# Design review: a minibinder against a bacterial DUF1828 domain-containing protein

The binder covered a largely helical surface of a bacterial DUF1828 domain-containing protein, where exposed hydrophobic side chains lay among lysines and aspartates, with a loop and a strand alongside. All structures and outcomes described here were computed predictions, and none was verified in the laboratory.

Target sequence: MPNTSQQLISDYVDWFKNKYSIKQLENADEIVTPFVNHLNDRIRLYIELKANNTIRISDDGNTFNELAMYGLDIKTNTRQKLIHNTLSNFGIQLDDDILYVEATIKDFPLKKHNLVQAILRIYDMVLLSKPNIISLFNEEAKQYLFDNELGGNFDIKMTGDSGLEHQIDYSLGPTKSRPEILIQFINNLSFGDVTKEGFIYDDLNKKRKTSKNQVRYILVANDIDNKIPDKAITAAQALQIDIQPWSQKEELLKLK

Starting binder sequence: MKIYEIVERMFELGHAENYLKLLLKMKLRQHGIDIPMSIVNKFVKNPELMEIAKEKLVEVAKKYDDLPFHELSEKLFKELLKELRKFAKSQ

Predicted starting complex, target first:
Amino acid sequence: MPNTSQQLISDYVDWFKNKYSIKQLENADEIVTPFVNHLNDRIRLYIELKANNTIRISDDGNTFNELAMYGLDIKTNTRQKLIHNTLSNFGIQLDDDILYVEATIKDFPLKKHNLVQAILRIYDMVLLSKPNIISLFNEEAKQYLFDNELGGNFDIKMTGDSGLEHQIDYSLGPTKSRPEILIQFINNLSFGDVTKEGFIYDDLNKKRKTSKNQVRYILVANDIDNKIPDKAITAAQALQIDIQPWSQKEELLKLK
Amino acid sequence: MKIYEIVERMFELGHAENYLKLLLKMKLRQHGIDIPMSIVNKFVKNPELMEIAKEKLVEVAKKYDDLPFHELSEKLFKELLKELRKFAKSQ
């Protein structure tokens, strides 16, 4: 009897393999994996051939840097214990905030798989001790824009001038009367969020420098549940980022 | 608020290590400069180098306080790159 499950698994593996991309750097290869973290970014790994035929696989420090950029305190005793246990369980090393493992060619598949699992587990554990970062607000805001037929696109990945992919929650293409508009939904907007979004905006805007119609970057913030700090407002002005309070969400309909 | 005030506040709040890692990662890739992130990580964890970085970044941001961030970011990167290269050679 033909084994349909064997064929389904074979087809899945082929499909999954085609989701990887490899970029050769001078001293390492950057591997963009199909695994998506809880911040909706694809996990990147770095492969370096070491002396004695070992392979170093690392996250290049992206995991902890990204968590810190979102204002997540990973230094609490509870989080440190959970992180340490996770690393031990998957056989992953930590040095200078870099998660890594050394492998041979023979055990590379298992060790690479374990590194990805550890990374995903760390994101999950840290996010569980903070109010939900993928919040009901984001879903509510997306539904509002959909119901009011703005015609934009949700959950777009855009490659910046750096080659890094950035997740954009909502986008509107340019018209004759207005530029391209990129929108991020942020439930609890902080000064740190504005600064981080400023770096993303700069990376994305570099690719559009030749356009008369610059990209407009809007942070839609839930000010109903969370006060928007004055420092975030003034920082956004300095970075040429617009803040749209959710209490005035009708202003978004003017972007049609 | 001016960009130099944003720089000062990032250092004041203790967030500068992570923001400089991100800035350097993005700018190094934008310019095709192949300095390993392990070197960048060691650089941003050095308190003396970070104090020098703070002073130079604030100085540049004040000097060019009329520039939009996407132009100023290049000048900030050039100053950081000088210090990073000095550090990389000493490694």

At the start, the binder's first helix lay against target Phe191 and Ala235, its second crossed target Phe199 toward the loop at Ser162, and its fifth met target Asp202 and Lys206. Each mutant of the binder was built from, and compared with, the best design up to that point, called the baseline.

## 1. Arginine 9 to aspartate and leucine 22 to histidine

Changing arginine 9 to aspartate and leucine 22 to histidine was predicted to be very harmful. In the baseline, Arg9 on the first helix rested against target Phe191 and Lys231, and Leu22 on the second against target Phe199. The mutant could not be placed reliably on the target and was dropped. A polar histidine may have suited the phenylalanine poorly, or aspartate may have been too short to replace arginine's packing.

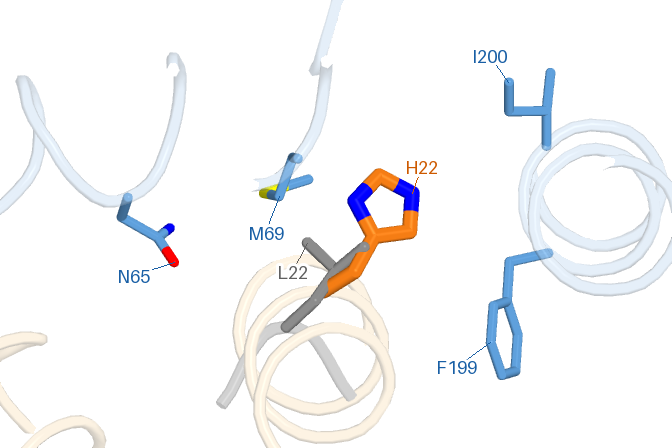
Leucine 22 to histidine, with the old side chain in gray, the new one in orange, and target Asn65, Met69, Phe199 and Ile200 in blue. Throughout, dashed lines are the polar contacts of just the one model drawn; the discussion ignores those that don't recur across predictions.

## 2. Arginine 9 to glutamate

With the single edit of arginine 9 to glutamate, the modelled interface improved. Glu9 kept the packing against target Phe191 and Lys231 and added a salt bridge to that lysine. Replacing a like charge with an opposite one probably explained the gain, and this mutant became the baseline.

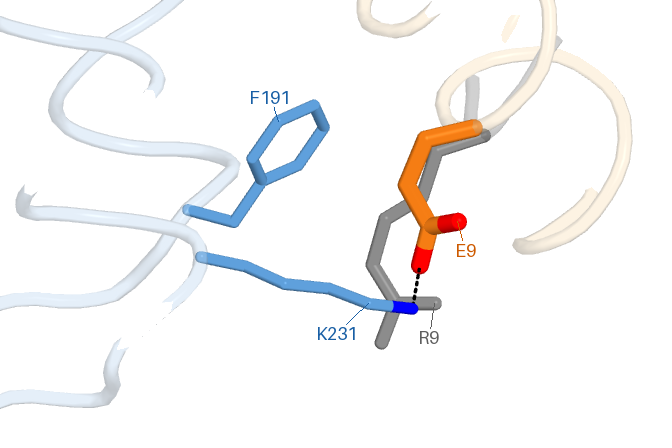
Arginine 9 to glutamate beside target Phe191 and Lys231.

## 3. Lysine 27 to glutamate and proline 36 to glutamine

This mutant combined lysine 27 to glutamate with proline 36 to glutamine, and the modelled interface deteriorated. Position 27, on the second helix, traded a salt bridge to target Asp202 for one to target Lys206. In a binder loop, Gln36 reached target Leu25, where proline had made no lasting contact. New salt bridges appeared nearby, but binder Tyr19 lost target Gly192 and Thr195, and binder Ile3 lost target Leu239. Those losses may have outweighed the gains, and neither edit was kept.

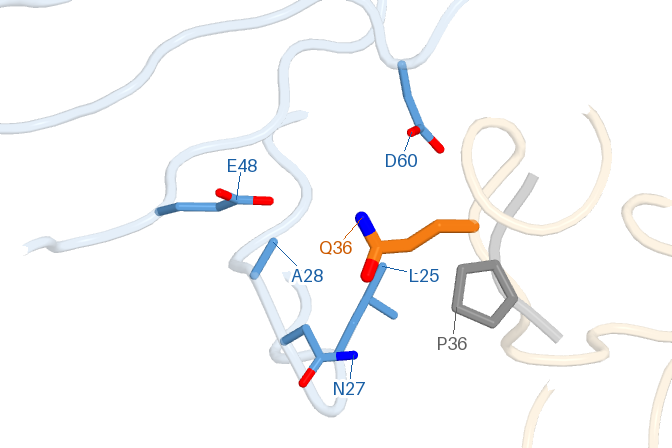
Proline 36 to glutamine, shown with target Leu25, Asn27, Ala28, Glu48 and Asp60.

## 4. Methionine 10 to histidine and leucine 23 to threonine

Together, methionine 10 to histidine and leucine 23 to threonine were predicted to be harmful. On the first helix, His10 kept methionine's contact with target Thr195, added a hydrogen bond to it and touched target Phe191. On the second, Thr23 still met target Phe199. However, binder Leu13 and Leu22 came away from the two phenylalanines, and binder Tyr19 lost its hydrogen bond. More polar side chains may have loosened this hydrophobic patch. The baseline stood.

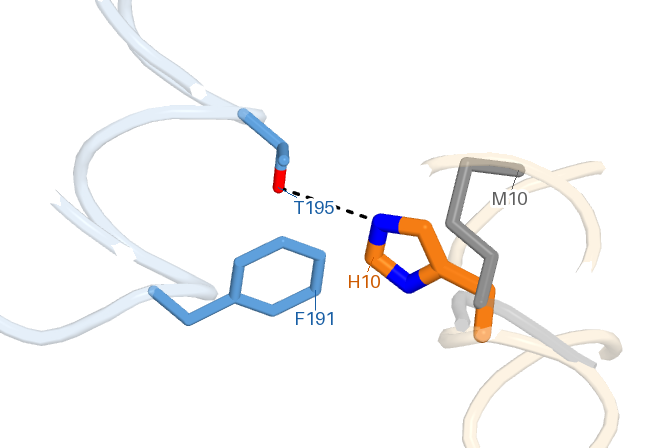
Methionine 10 to histidine next to target Phe191 and Thr195.

## 5. Methionine 37 to lysine

After the edit of methionine 37 to lysine, the modelled interface deteriorated. This third-helix position already touched target Asp60, and lysine added a salt bridge there. Elsewhere, binder Met1 lost target Phe191, and binder Tyr19 lost its hydrogen bond to the backbone of target Gly192. A charge pair at the periphery may have come at the expense of the main contact area. The edit was discarded.

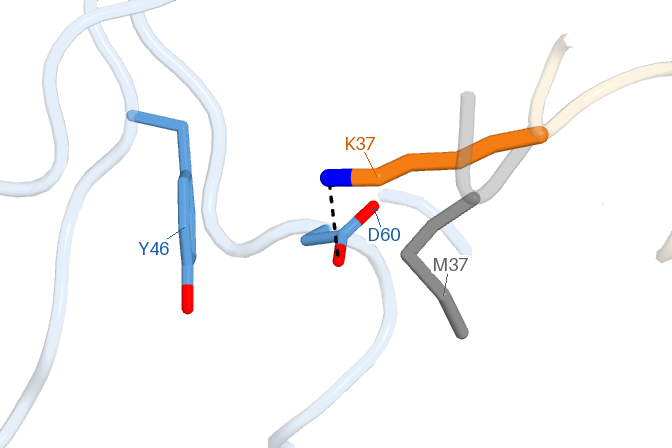
Methionine 37 to lysine near target Tyr46 and Asp60.

## 6. Methionine 26 to threonine and arginine 29 to asparagine

Two second-helix edits, methionine 26 to threonine and arginine 29 to asparagine, were predicted to be harmful as a pair. Met26 had spanned target Ser162, Leu164, Phe199 and Asp203. Arg29 had paired with target Glu30, touched target Leu164 and hydrogen-bonded to the backbone of target Ser162. Each replacement contacted only that serine, which suggested that the shorter side chains lacked the necessary reach. Neither was carried forward.

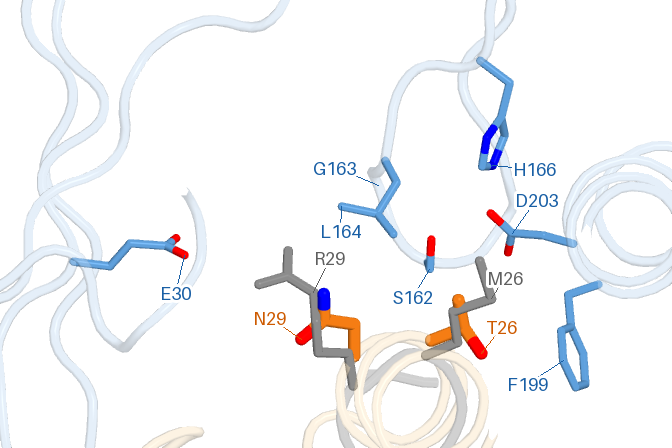
Arginine 29 to asparagine and methionine 26 to threonine, with target residues including Glu30, Ser162, Leu164, Phe199 and Asp203.

## 7. Tyrosine 19 to leucine and lysine 27 to glycine

Changing tyrosine 19 to leucine and lysine 27 to glycine improved the modelled interface. On the second helix, Leu19 gave up tyrosine's hydrogen bond to target Gly192 but stayed against target Thr195 and Phe199 and added Lys196. Gly27 lost the salt bridge to target Asp202 and made no stable contact. Meanwhile, binder His15 reached target Gly192, and binder Asn18 reached target Ala68 and Met69. The smaller side chains may have let the helix settle more favorably, although their contributions could not be separated. Both entered the baseline.

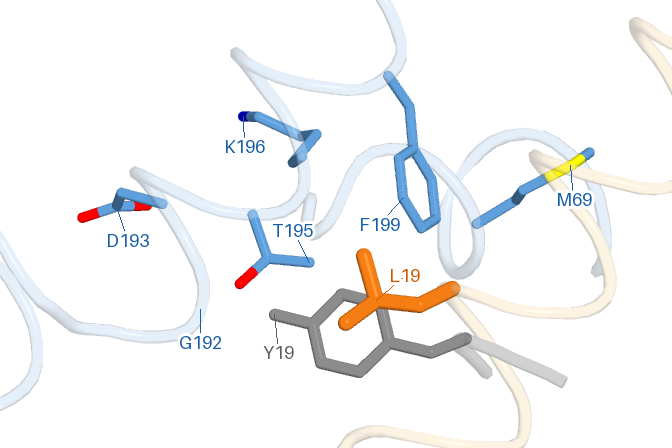
Tyrosine 19 to leucine among target Met69, Gly192, Thr195, Lys196 and Phe199.

## 8. Leucine 22 to threonine and aspartate 34 to alanine

When leucine 22 to threonine was paired with aspartate 34 to alanine, the modelled interface deteriorated sharply. Leu22 had touched target Met69, Tyr70 and Phe199, whereas Thr22 retained only the phenylalanine. In the binder loop, Ala34 lost a salt bridge to target Lys23 and leaned on target Leu25. The binder shifted, undoing the contacts just gained by its His15 and Asn18, and the mutant was rejected. As in mutant 1, a polar residue at position 22 accompanied a large setback, suggesting a need for leucine's hydrophobic bulk, though neither mutant isolated it.

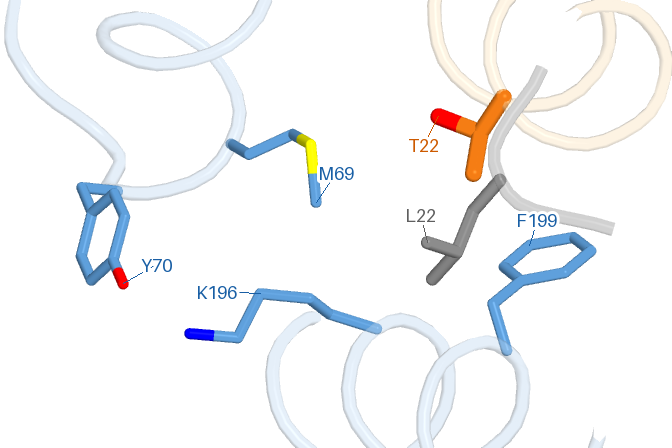
Leucine 22 to threonine with target Met69, Tyr70, Lys196 and Phe199.

## 9. Methionine 26 to arginine and serine 73 to glutamine

The combination of methionine 26 to arginine and serine 73 to glutamine was predicted to be severely harmful. Met26 had nestled among target Ser162, Phe199, Ile200 and Asp203, while Ser73 on the fifth helix had hydrogen-bonded to target Asp202. No dependable arrangement of the complex emerged. Arginine may have forced a charge into a partly hydrophobic site, or glutamine may have crowded the aspartate. The baseline was retained.

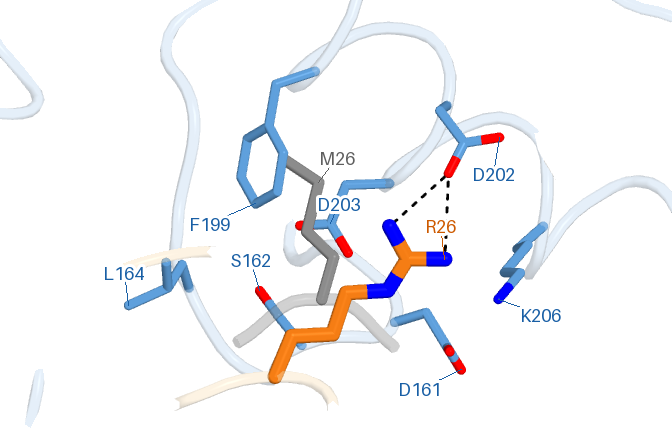
Methionine 26 to arginine, with target residues including Ser162, Leu164, Phe199, Asp202 and Asp203.

## 10. Histidine 70 to serine

On its own, histidine 70 to serine was predicted to be harmless, with no clear benefit. His70, on the fifth helix, had only grazed target Asp202, Lys206 and Gln240, and serine brushed the first two. Such marginal contact probably explained the tolerance. The baseline kept histidine.

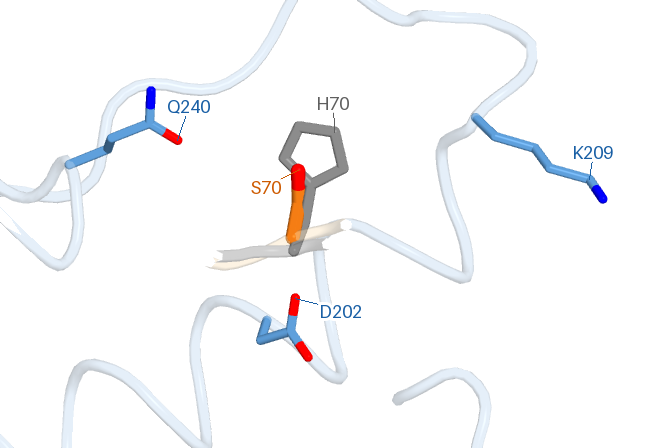
Histidine 70 to serine near target Asp202, Lys209 and Gln240.

## 11. Histidine 15 to leucine and methionine 26 to isoleucine

Histidine 15 to leucine and methionine 26 to isoleucine, both on the second helix, were jointly predicted to be helpful. Leu15 stayed on target Phe191 but left Gly192, and Ile26 kept target Phe199 and Asp203 while leaving Ser162 and Ile200. Binder Met1 regained target Phe191, yet other contacts disappeared, so the contacts alone did not explain the gain. Branched hydrophobic side chains may simply have fitted the two aromatic rings well. This mutant became the baseline.

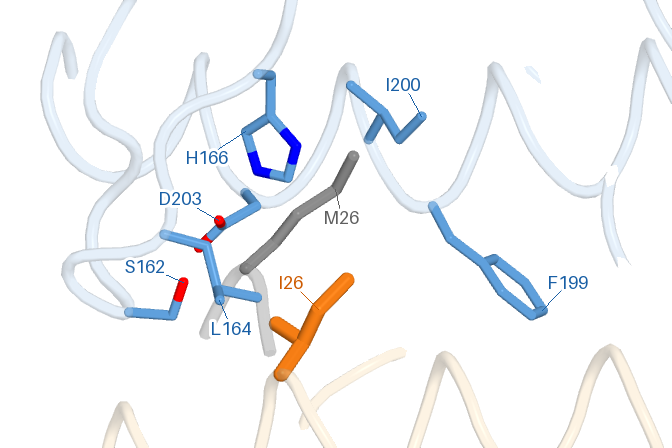
Methionine 26 to isoleucine among target Ser162, Leu164, Phe199, Ile200 and Asp203.

## 12. Leucine 23 to phenylalanine and lysine 25 to glutamate

With leucine 23 to phenylalanine and lysine 25 to glutamate, the modelled interface improved. Both second-helix positions kept their partners, Phe23 against target Phe199 and Glu25 against target Leu164, while binder Met1 slipped off target Phe191. The contacts offered no clear cause. Packing between aromatic rings was a plausible contributor, but the charge reversal could also have mattered. Both edits were carried forward.

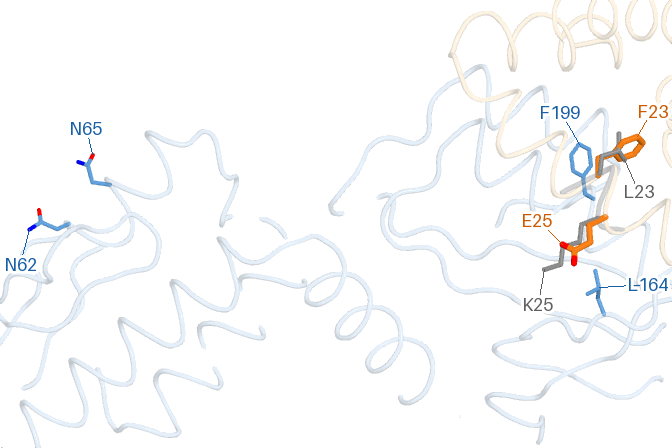
Lysine 25 to glutamate and leucine 23 to phenylalanine, shown with target Asn62, Asn65, Leu164 and Phe199.

## 13. Glutamate 12 to threonine and leucine 19 to phenylalanine

Editing glutamate 12 to threonine and leucine 19 to phenylalanine was predicted to be harmful. Position 12, on the first helix, had no persistent target contact in either form. Phe19 kept leucine's contacts with target Thr195, Lys196 and Phe199 and added Gly192, but binder Leu15 lost target Phe191. Taken with mutant 7, this suggested that an aromatic ring was too bulky at position 19, although an indirect effect of Thr12 remained possible. Neither edit was adopted.

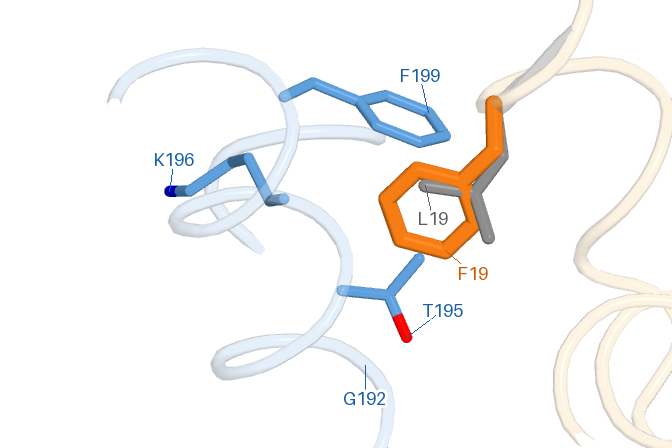
Leucine 19 to phenylalanine beside target Gly192, Thr195, Lys196 and Phe199, with the old binder overlaid on the new pose.

## 14. Isoleucine 6 to serine and isoleucine 26 to methionine

This mutant joined isoleucine 6 to serine with isoleucine 26 to methionine, and the modelled interface deteriorated. On the first helix, Ile6 had bridged target Phe191, Ala235 and Leu239, whereas serine reached only Phe191. The restored Met26 kept target Phe199 and Asp203 and regained Ile200. Lost hydrophobic packing at position 6 was a likely cause, but the mutant also reversed an edit from mutant 11. The baseline did not change.

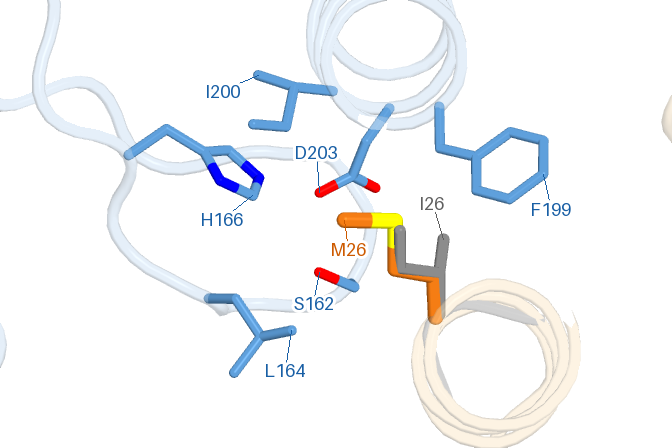
Isoleucine 26 to methionine near target Ser162, Leu164, Phe199, Ile200 and Asp203, with the old binder superimposed on the new pose.

## 15. Glutamine 30 to serine

Changing glutamine 30 to serine left the modelled interface about as favorable as before. On the second helix, Gln30 had lain against target Asp161 and Ser162 and hydrogen-bonded to target Asp203 and Lys206. Serine bonded instead to target Asp161 and the backbone of Ser162. One set of polar contacts apparently compensated for the other, and the baseline kept glutamine.

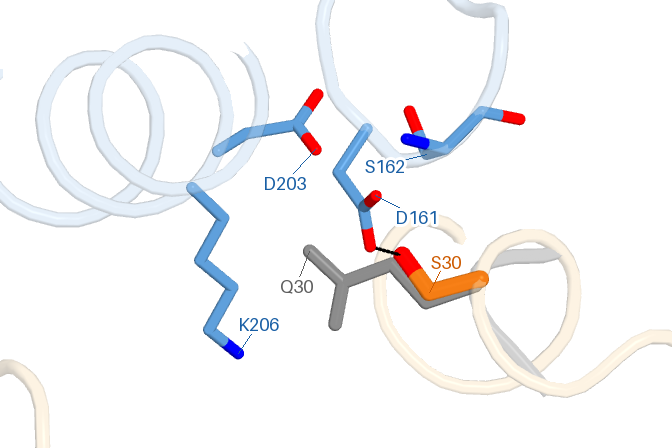
Glutamine 30 to serine with target Asp161, Ser162, Asp203 and Lys206.

## The final design and the target's preferences

Mutant 12 ranked highest, with a confidently predicted interface that was greatly improved over the start. It differed from the starting binder in carrying Glu9, Leu15, Leu19, Phe23, Glu25, Ile26 and Gly27.

Final binder sequence: MKIYEIVEEMFELGLAENLLKLFLEIGLRQHGIDIPMSIVNKFVKNPELMEIAKEKLVEVAKKYDDLPFHELSEKLFKELLKELRKFAKSQ

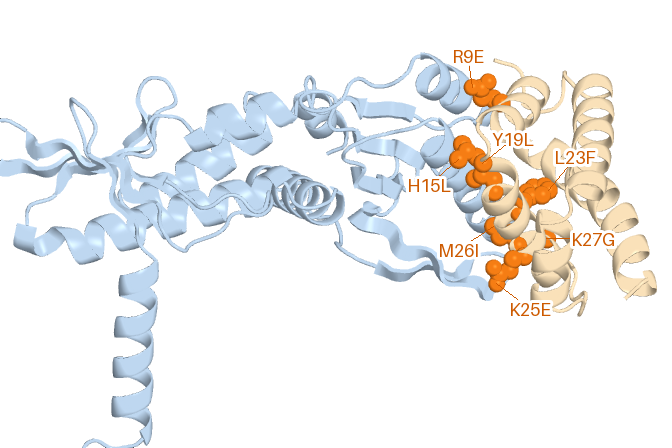
The whole final complex, with the target in pale blue, the binder in pale orange and the side chains that differ from the start as orange spheres.

The predictions favored hydrophobic cover over two target phenylalanines. Binder Ile6, Leu13 and Leu15 covered target Phe191, with Ile6 extending to target Ala235 and Leu239. Binder Leu19, Leu22, Phe23, Ile26 and Phe69 surrounded target Phe199. The preferred designs had leucine at positions 19 and 22, an aromatic ring at 23 and isoleucine at 6 and 26, although these preferences all came from paired edits.

Around that core, the predictions favored glutamate at binder position 9 opposite target Lys231, the only gain traced to a single edit. Binder Ser73 and Glu74 supplied polar partners for target Asp202 and Lys206, while positions 30 and 70 tolerated serine. The predictions argued against polar or charged replacements in the hydrophobic core, aromatic bulk at position 19, and peripheral salt bridges gained at the cost of central contacts.